Designing a minibinder against a halobacterial DUF4242 protein

A lone tryptophan sits on a strand of the DUF4242 domain-containing protein from Halobacteria, next to a helix dotted with glutamates and glycines. This surface was the target site for a 68-residue helical minibinder.

Target sequence: MSDQVHEQELEDFLILRDLDETITETELEAAGEQSGEALATLRDEGVDIRWVESEVLTTEDGDVTGTFCHYRAESEAAIREHADRAGLPATRIDRRGEPLEGE

Starting binder sequence: SRRRERAARLTARFNRRIARYRRRGLSERKVRALQAVFQRKLDEFLRSGAPFPEGSILFAMGQAMAPQ

The two are predicted to dock like this:
Amino acid sequence: MSDQVHEQELEDFLILRDLDETITETELEAAGEQSGEALATLRDEGVDIRWVESEVLTTEDGDVTGTFCHYRAESEAAIREHADRAGLPATRIDRRGEPLEGE
Amino acid sequence: SRRRERAARLTARFNRRIARYRRRGLSERKVRALQAVFQRKLDEFLRSGAPFPEGSILFAMGQAMAPQ
């Protein structure tokens, strides 16, 4: 990060991406590439959107059925536009609130 | 041990993928960042037996190929 004061006001979003079918590791890798290309394109257009972390969702047998993603973005519209360009679902989009205490 | 054998296989797969991405132009800075994340997760797996997040790392590797 070049500096902390140049960021626009970004909101934290959690995005559930529920896929219709299970996908392979190759398809998951390709989804990452598509997501990254969409992020780069949007940033070139002046949209402030940043990937933070994603977790994989699986069946009981470990087959990938989706992702649960954490992004920081200027708006929910940016999250939806990213999903559209990446060809990935945005099944549910929520703002990320305070963490609940663990342990 | 089973965990050490699994760790060795995970490391070999990760290294093969990194080599492929380097040939496709992945920067050394991003390689080091991915290696650091991989190592942290591998250490957690070895220490506690917590599931190794292969899919999350695979997704991150694909995403790292995008220009900054």

All structures and all shifts in binding described here were computed, and none was checked by experiment.

The starting binder met the target with two helices. On helix 1, R13, R17, R20 and R24 formed salt bridges with the target's acidic row of E25, E29 and E33, while Y21 hydrogen-bonded to E29. On helix 3, L58 lay against target E25 and E29, F59 fitted between the target's helix and strands, and A60 and Q63 touched the tryptophan, W51. Each mutant was compared with the parent, meaning the best design up to that point.

With F59→Y in binder helix 3, the modelled interface improved. Tyrosine rested against the same target residues as phenylalanine had: L28, A31, G32 and S54. It kept the aromatic ring and added a hydroxyl, which may suit a partly polar spot, but no new hydrogen bond appeared to account for the gain. This mutant became the parent.

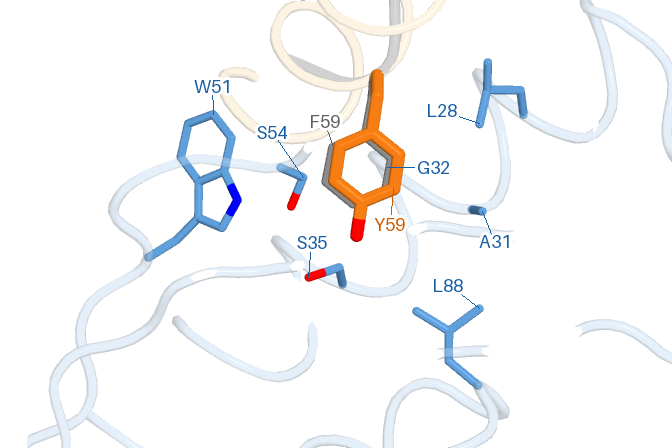
F59→Y, with the old side chain in gray, the new one in orange, and target residues including L28, A31, G32 and S54 in blue. Dashes in these pictures mark polar contacts in a single prediction; a bond that most other predictions lack is treated as absent in the text.

Y21→R in helix 1 was predicted to be harmful. The parent's tyrosine lay against target E29 and hydrogen-bonded to both E29 and E33. Arginine made a salt bridge to E29, but binder R13, R20 and R24 lost theirs. Another positive charge on an arginine-rich helix may have unsettled its neighbours, so the value of a new salt bridge has to be weighed against what it displaces.

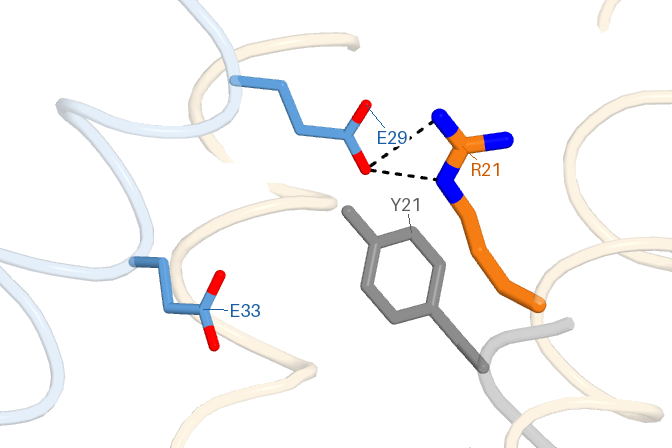
Y21→R beside target E29 and E33.

After G62→E in helix 3, predicted affinity decreased sharply. The binder's glycine had only grazed target E29, G32 and E33, and with glutamate the binder could not be placed reliably. Glycine lets helices approach closely, so a side chain here probably had no room, and this one also brought negative charge toward an acidic surface.

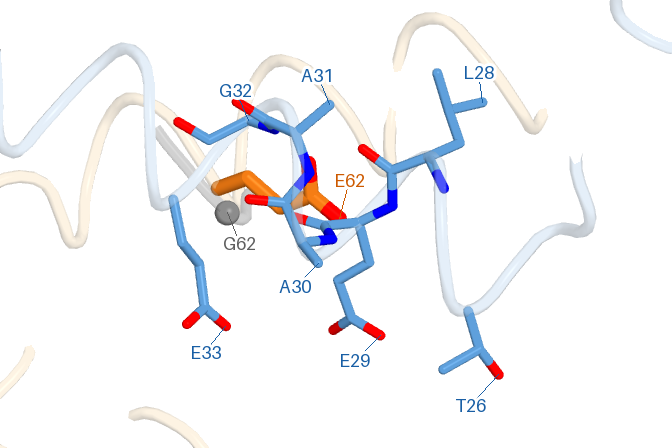
G62→E laid onto the parent's pose, with target E29, G32 and E33.

L58→I, also in helix 3, increased predicted affinity. Both side chains leaned on target E25 and E29, whose carbon stems offer some nonpolar surface, and elsewhere binder R13 lost its salt bridge to E25. Isoleucine branches closer to the backbone and may have fitted more snugly, though the contacts alone did not explain the result. The edit joined Y59 in the parent.

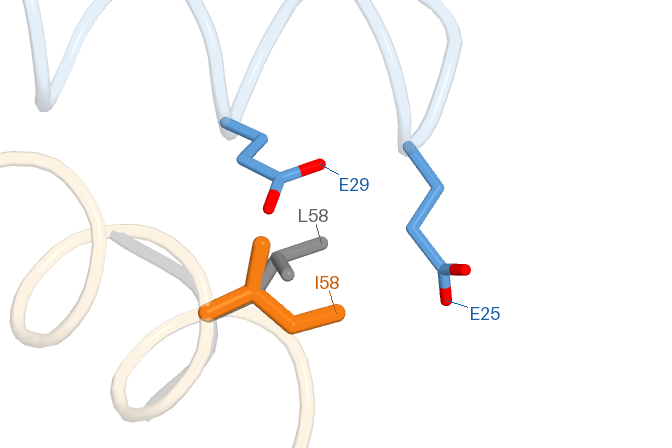
L58→I next to target E25 and E29.

The modelled interface deteriorated with R20→S in helix 1. Arginine had paired with target E29, whereas the short serine found no lasting partner. Binder R24 picked up a bridge to E29 and Y59 reached target W51, but Y21 lost its hydrogen bond to E33. These rearrangements apparently did not make up for the missing arginine, and R20 stayed.

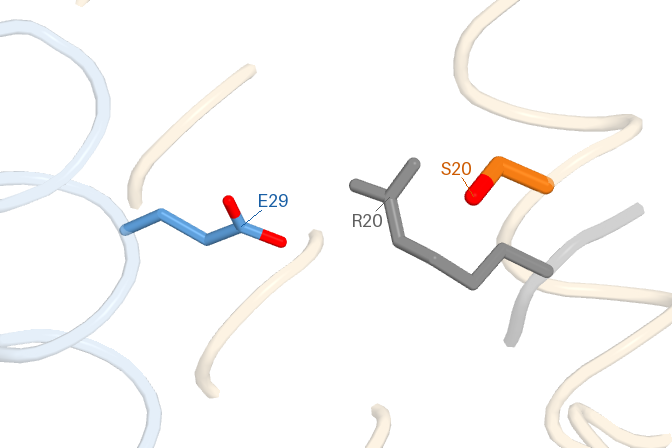
R20→S with target E29.

Predicted affinity was far lower for I58→D in helix 3. Where isoleucine had nestled against target E25 and E29, aspartate left the complex without a dependable arrangement. A likely reason is that it removed nonpolar contact while placing a carboxylate between two others.

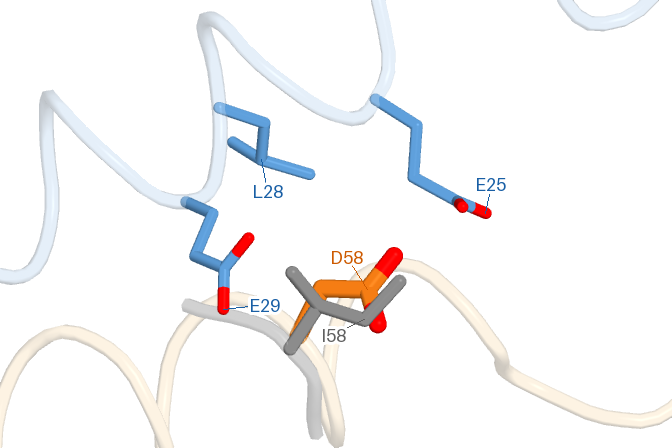
I58→D superimposed on the parent's pose, near target E25, L28 and E29.

The opposite charge, I58→K, was predicted to be very harmful as well. Lysine might seem a natural partner for target E25 and E29, yet no convincing bound model emerged. Taken with the aspartate mutant, this suggested that the position depended on a compact hydrophobic shape, whatever the charges nearby. The parent kept I58.

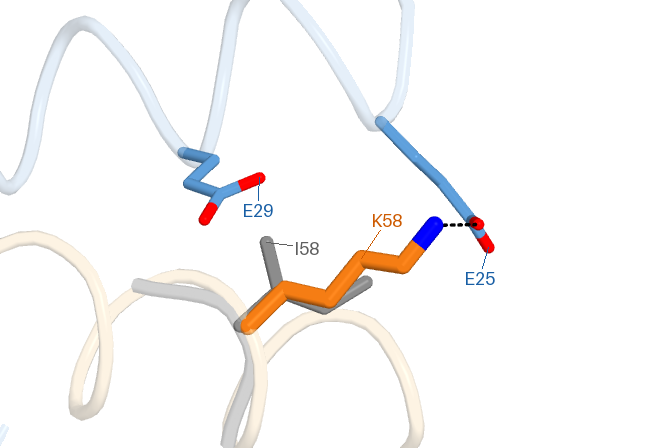
I58→K alongside target E25 and E29.

Q68→N, in the loop at the binder's C terminus, was predicted to be harmless. Glutamine and the shorter asparagine each just brushed target R43, so there was little interaction to lose. With no clear benefit, the edit was not carried forward.

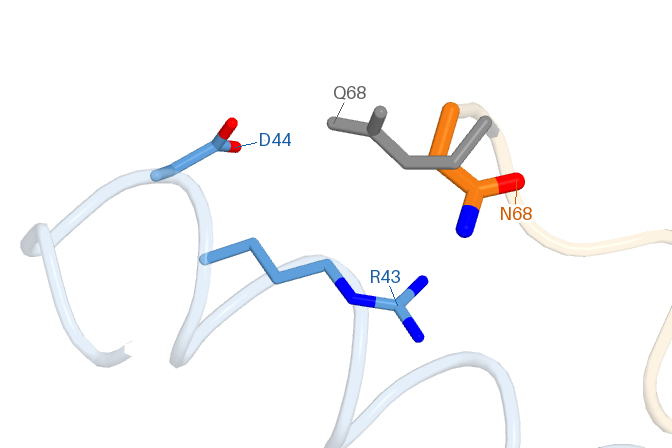
Q68→N near target R43 and D44.

R24→K in helix 1 left predicted affinity about the same. Arginine had formed a salt bridge with target E33, while lysine made no persistent contact. That bridge may have contributed little, or retaining a positive charge near the acidic helix may have been enough. The parent was unchanged.

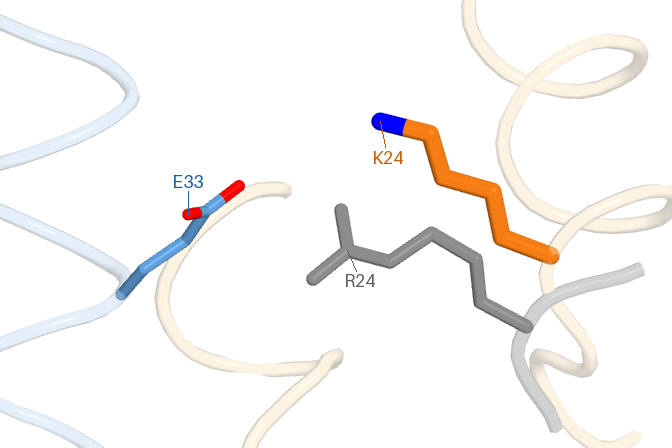
R24→K with target E33.

The combination of G62→N and Q63→V in helix 3 with A66→V in the following loop made the modelled interface deteriorate severely. In the parent, G62 skimmed the target helix and A66 lay on target G36. Q63 touched target G32, S35, L39 and W51, with a hydrogen bond to S35 and a backbone hydrogen bond to G32. The mutant had no trustworthy placement. Crowding at position 62 would agree with the earlier glutamate result, but the effects of the three edits could not be separated.

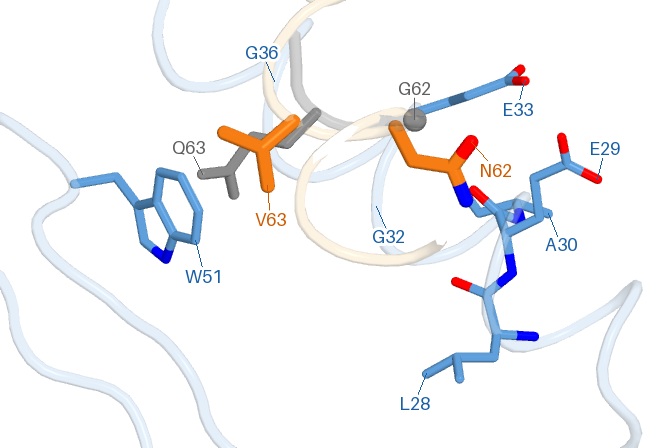
Q63→V and G62→N laid onto the parent's pose, with target E29, G32, E33, G36 and W51.

For Y21→Q in helix 1 together with G62→L and Q63→Y in helix 3, predicted affinity was much lower. The edits changed the binder's contacts with target E29 and E33, its close approach to G32, and its partner for S35 and W51, and no reliable complex was obtained. Loss of the binder's glycine was again a plausible cause, although either companion edit could have contributed. Neither triple mutant was kept.

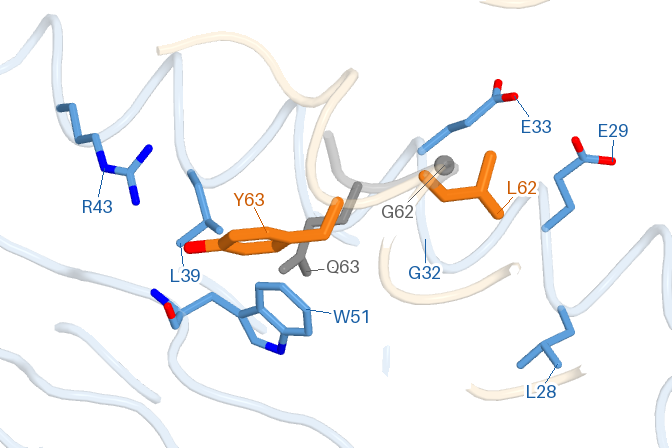
Q63→Y and G62→L overlaid on the parent's pose, with target G32, E33, L39 and W51.

E54→Y in helix 3 decreased predicted affinity. The binder's glutamate had been close to target E25, so removing its charge might have been expected to help. Tyrosine hardly met E25. Elsewhere, binder R13 and R17 gained bridges to target E25 and E29, respectively, and I58 reached L28, but R20 lost its bridge to E29. That loss echoed R20→S and may have outweighed the gains, though the contacts gave no firm answer. E54 remained.

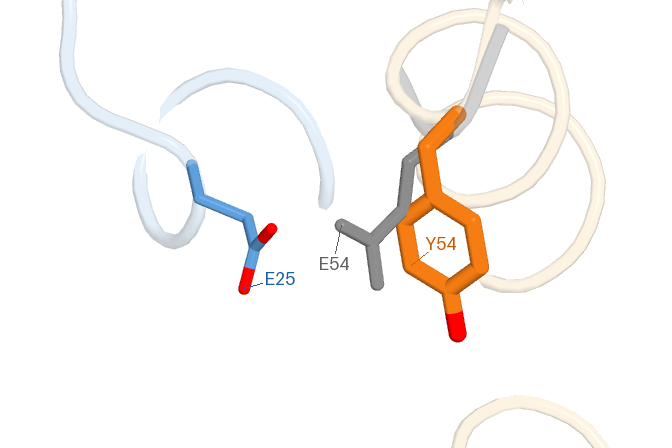
E54→Y beside target E25.

With Q68→H in the terminal loop, the modelled interface was essentially unchanged. Histidine, like glutamine and asparagine, made only glancing contact with target R43. The end of the chain seemed indifferent among these polar side chains, and the parent retained Q68.

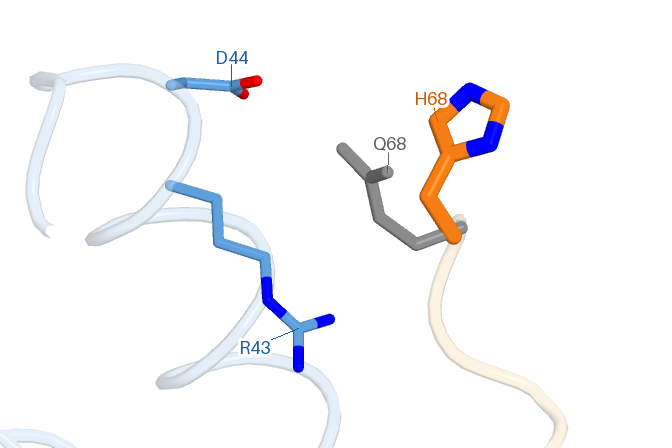
Q68→H near target R43 and D44.

G62→I in helix 3 was predicted to be highly harmful. Glycine's light contact with target E29, G32 and E33 gave way to a binder with no settled position. Because isoleucine is uncharged, this mutant pointed to bulk as the problem shared by the replacements at 62. A residue that makes little contact can still matter for the space it leaves.

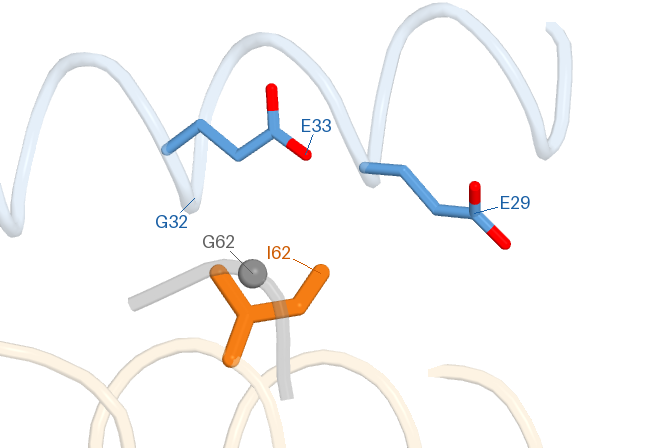
G62→I with target E29, G32 and E33.

When E5→R in helix 1 was combined with S56→E and Q63→M in helix 3, predicted affinity was higher. Position 5 had no stable contact before or after, although its charge reversal could favor an acidic target from a distance. Serine 56 had only skirted the target strand, whereas glutamate lay along E55 and V56 and hydrogen-bonded to the V56 backbone. Methionine 63 gave up glutamine's hydrogen bonds and its contact with target L39, settling against G32, S35, G36 and W51, a surface that may suit a flexible nonpolar chain. Binder I58 also gained contact with target L28, and Y59 with W51. No single edit could be credited, and all three entered the parent.

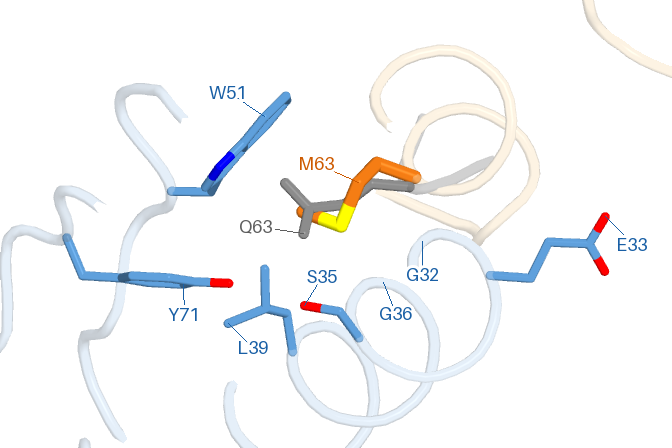
Q63→M among target G32, S35, G36, L39 and W51.

The modelled interface deteriorated greatly with I58→W in helix 3. Isoleucine had touched target E25, L28 and E29, but tryptophan kept only E25, and a new bridge from binder R17 to E29 did not compensate. The broad ring was probably too large for the spot, suggesting that size mattered here along with hydrophobicity. The edit was dropped.

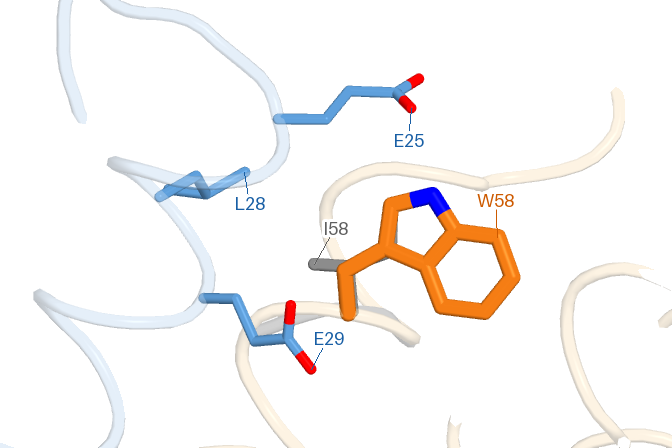
I58→W next to target E25, L28 and E29.

A mutant carrying R5→E in helix 1 with Y59→F and M63→F in helix 3 had lower predicted affinity. Position 5 still found no steady partner, and F59 kept the tyrosine's contacts. F63 covered the same target residues as methionine plus L39, while binder E56 lost its hydrogen bond to the target V56 backbone. Undoing the earlier helpful edit at 59 may explain part of the decline, but the effect of phenylalanine at 63 was not isolated. The parent stayed as it was.

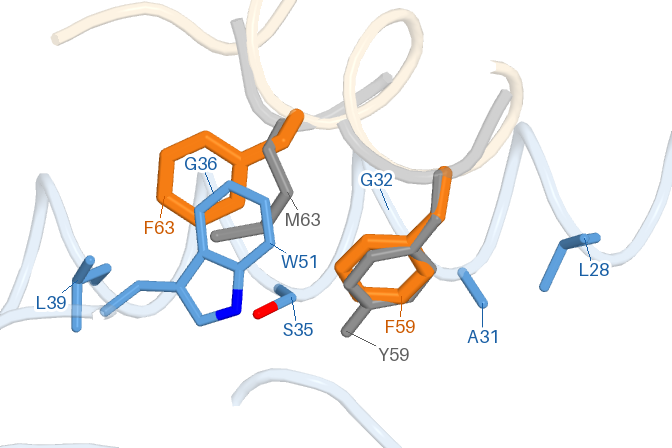
Y59→F and M63→F with target L28, G32, S35, L39 and W51.

Together, Y21→L in helix 1 and I58→L and Y59→R in helix 3 caused a steep decrease in predicted affinity. The parent's Y21 had hydrogen-bonded to the target's acidic row, I58 had lain against E25, L28 and E29, and Y59 had occupied the space lined by L28, A31, G32, W51 and S54. The mutant could not be positioned with confidence and was set aside. Putting a charged arginine into that largely nonpolar space was a likely cause, and the return to leucine at 58 may have added to the cost.

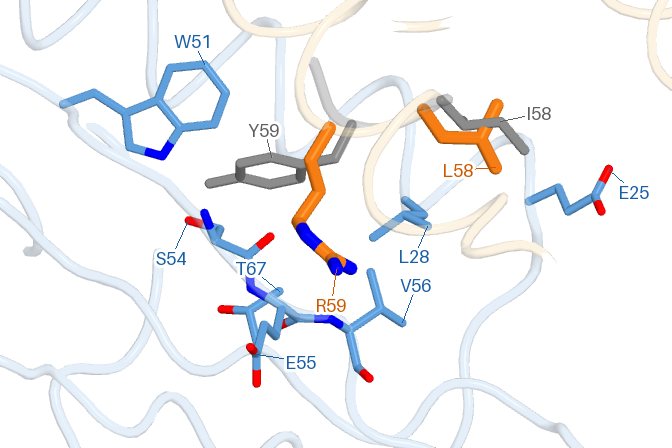
Y59→R and I58→L laid onto the parent's pose, with target E25, L28, W51 and S54.

Y21→L on its own in helix 1 was predicted to be very helpful. Leucine gave up the tyrosine's hydrogen bonds to target E29 and E33 and only grazed E29. Binder M65 gained contact with E33, while E56 lost its hydrogen bond to V56 and M63 lost contact with G32 and G36. These changes did not readily explain so large a gain, though a smaller, uncharged residue may have let the helices settle differently. The edit was kept, and it showed how a helpful change can be hidden within a harmful combination.

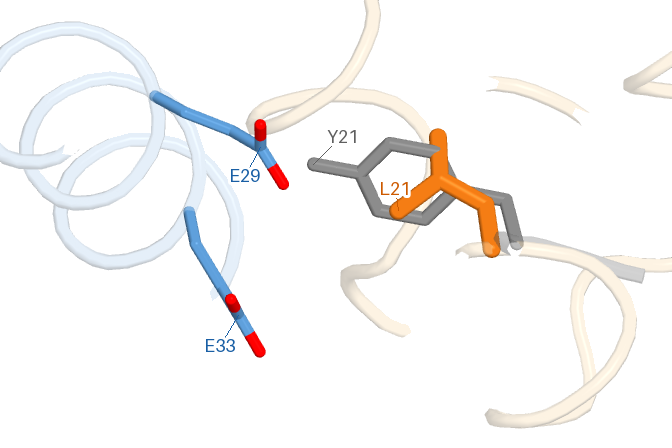
Y21→L beside target E29 and E33.

This mutant was the best design overall, with predicted affinity far higher than at the start. It carried E5→R, Y21→L, S56→E, L58→I, F59→Y and Q63→M.

Final binder sequence: SRRRRRAARLTARFNRRIARLRRRGLSERKVRALQAVFQRKLDEFLRSGAPFPEGEIIYAMGMAMAPQ

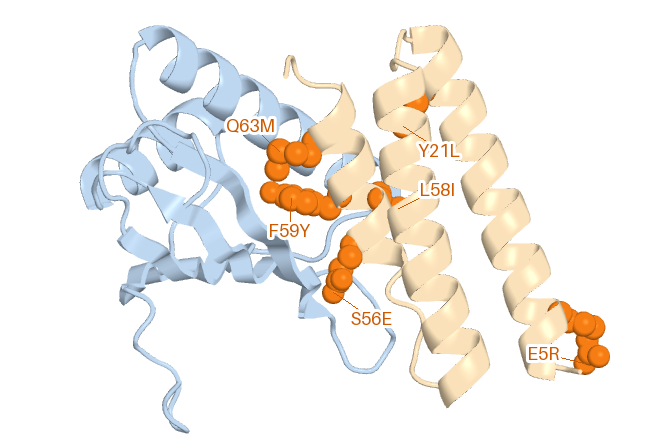
The final complex, with the target in pale blue, the binder in pale orange, and side chains that differ from the start as orange spheres.

For this target, the predictions favored a binder whose helix 3 lay close against the target helix. Position 58 did best with a compact hydrophobic isoleucine against target E25, L28 and E29, position 59 with a tyrosine between L28 and W51, and position 62 with glycine. Methionine at 63 against target S35 and W51, glutamate at 56 beside the strand, and arginine at 5 were favored as a group. On helix 1, the predictions favored leucine at 21 among arginines facing the acidic row, particularly R20 opposite target E29. Position 24 tolerated lysine, and position 68 tolerated other polar residues.

The predictions argued against adding a side chain at 62, placing a charge or a large ring at 58, shortening R20 to serine, or using arginine at 21 or tyrosine at 54. Arginine at 59 was also suspect, although it was tried only alongside other edits.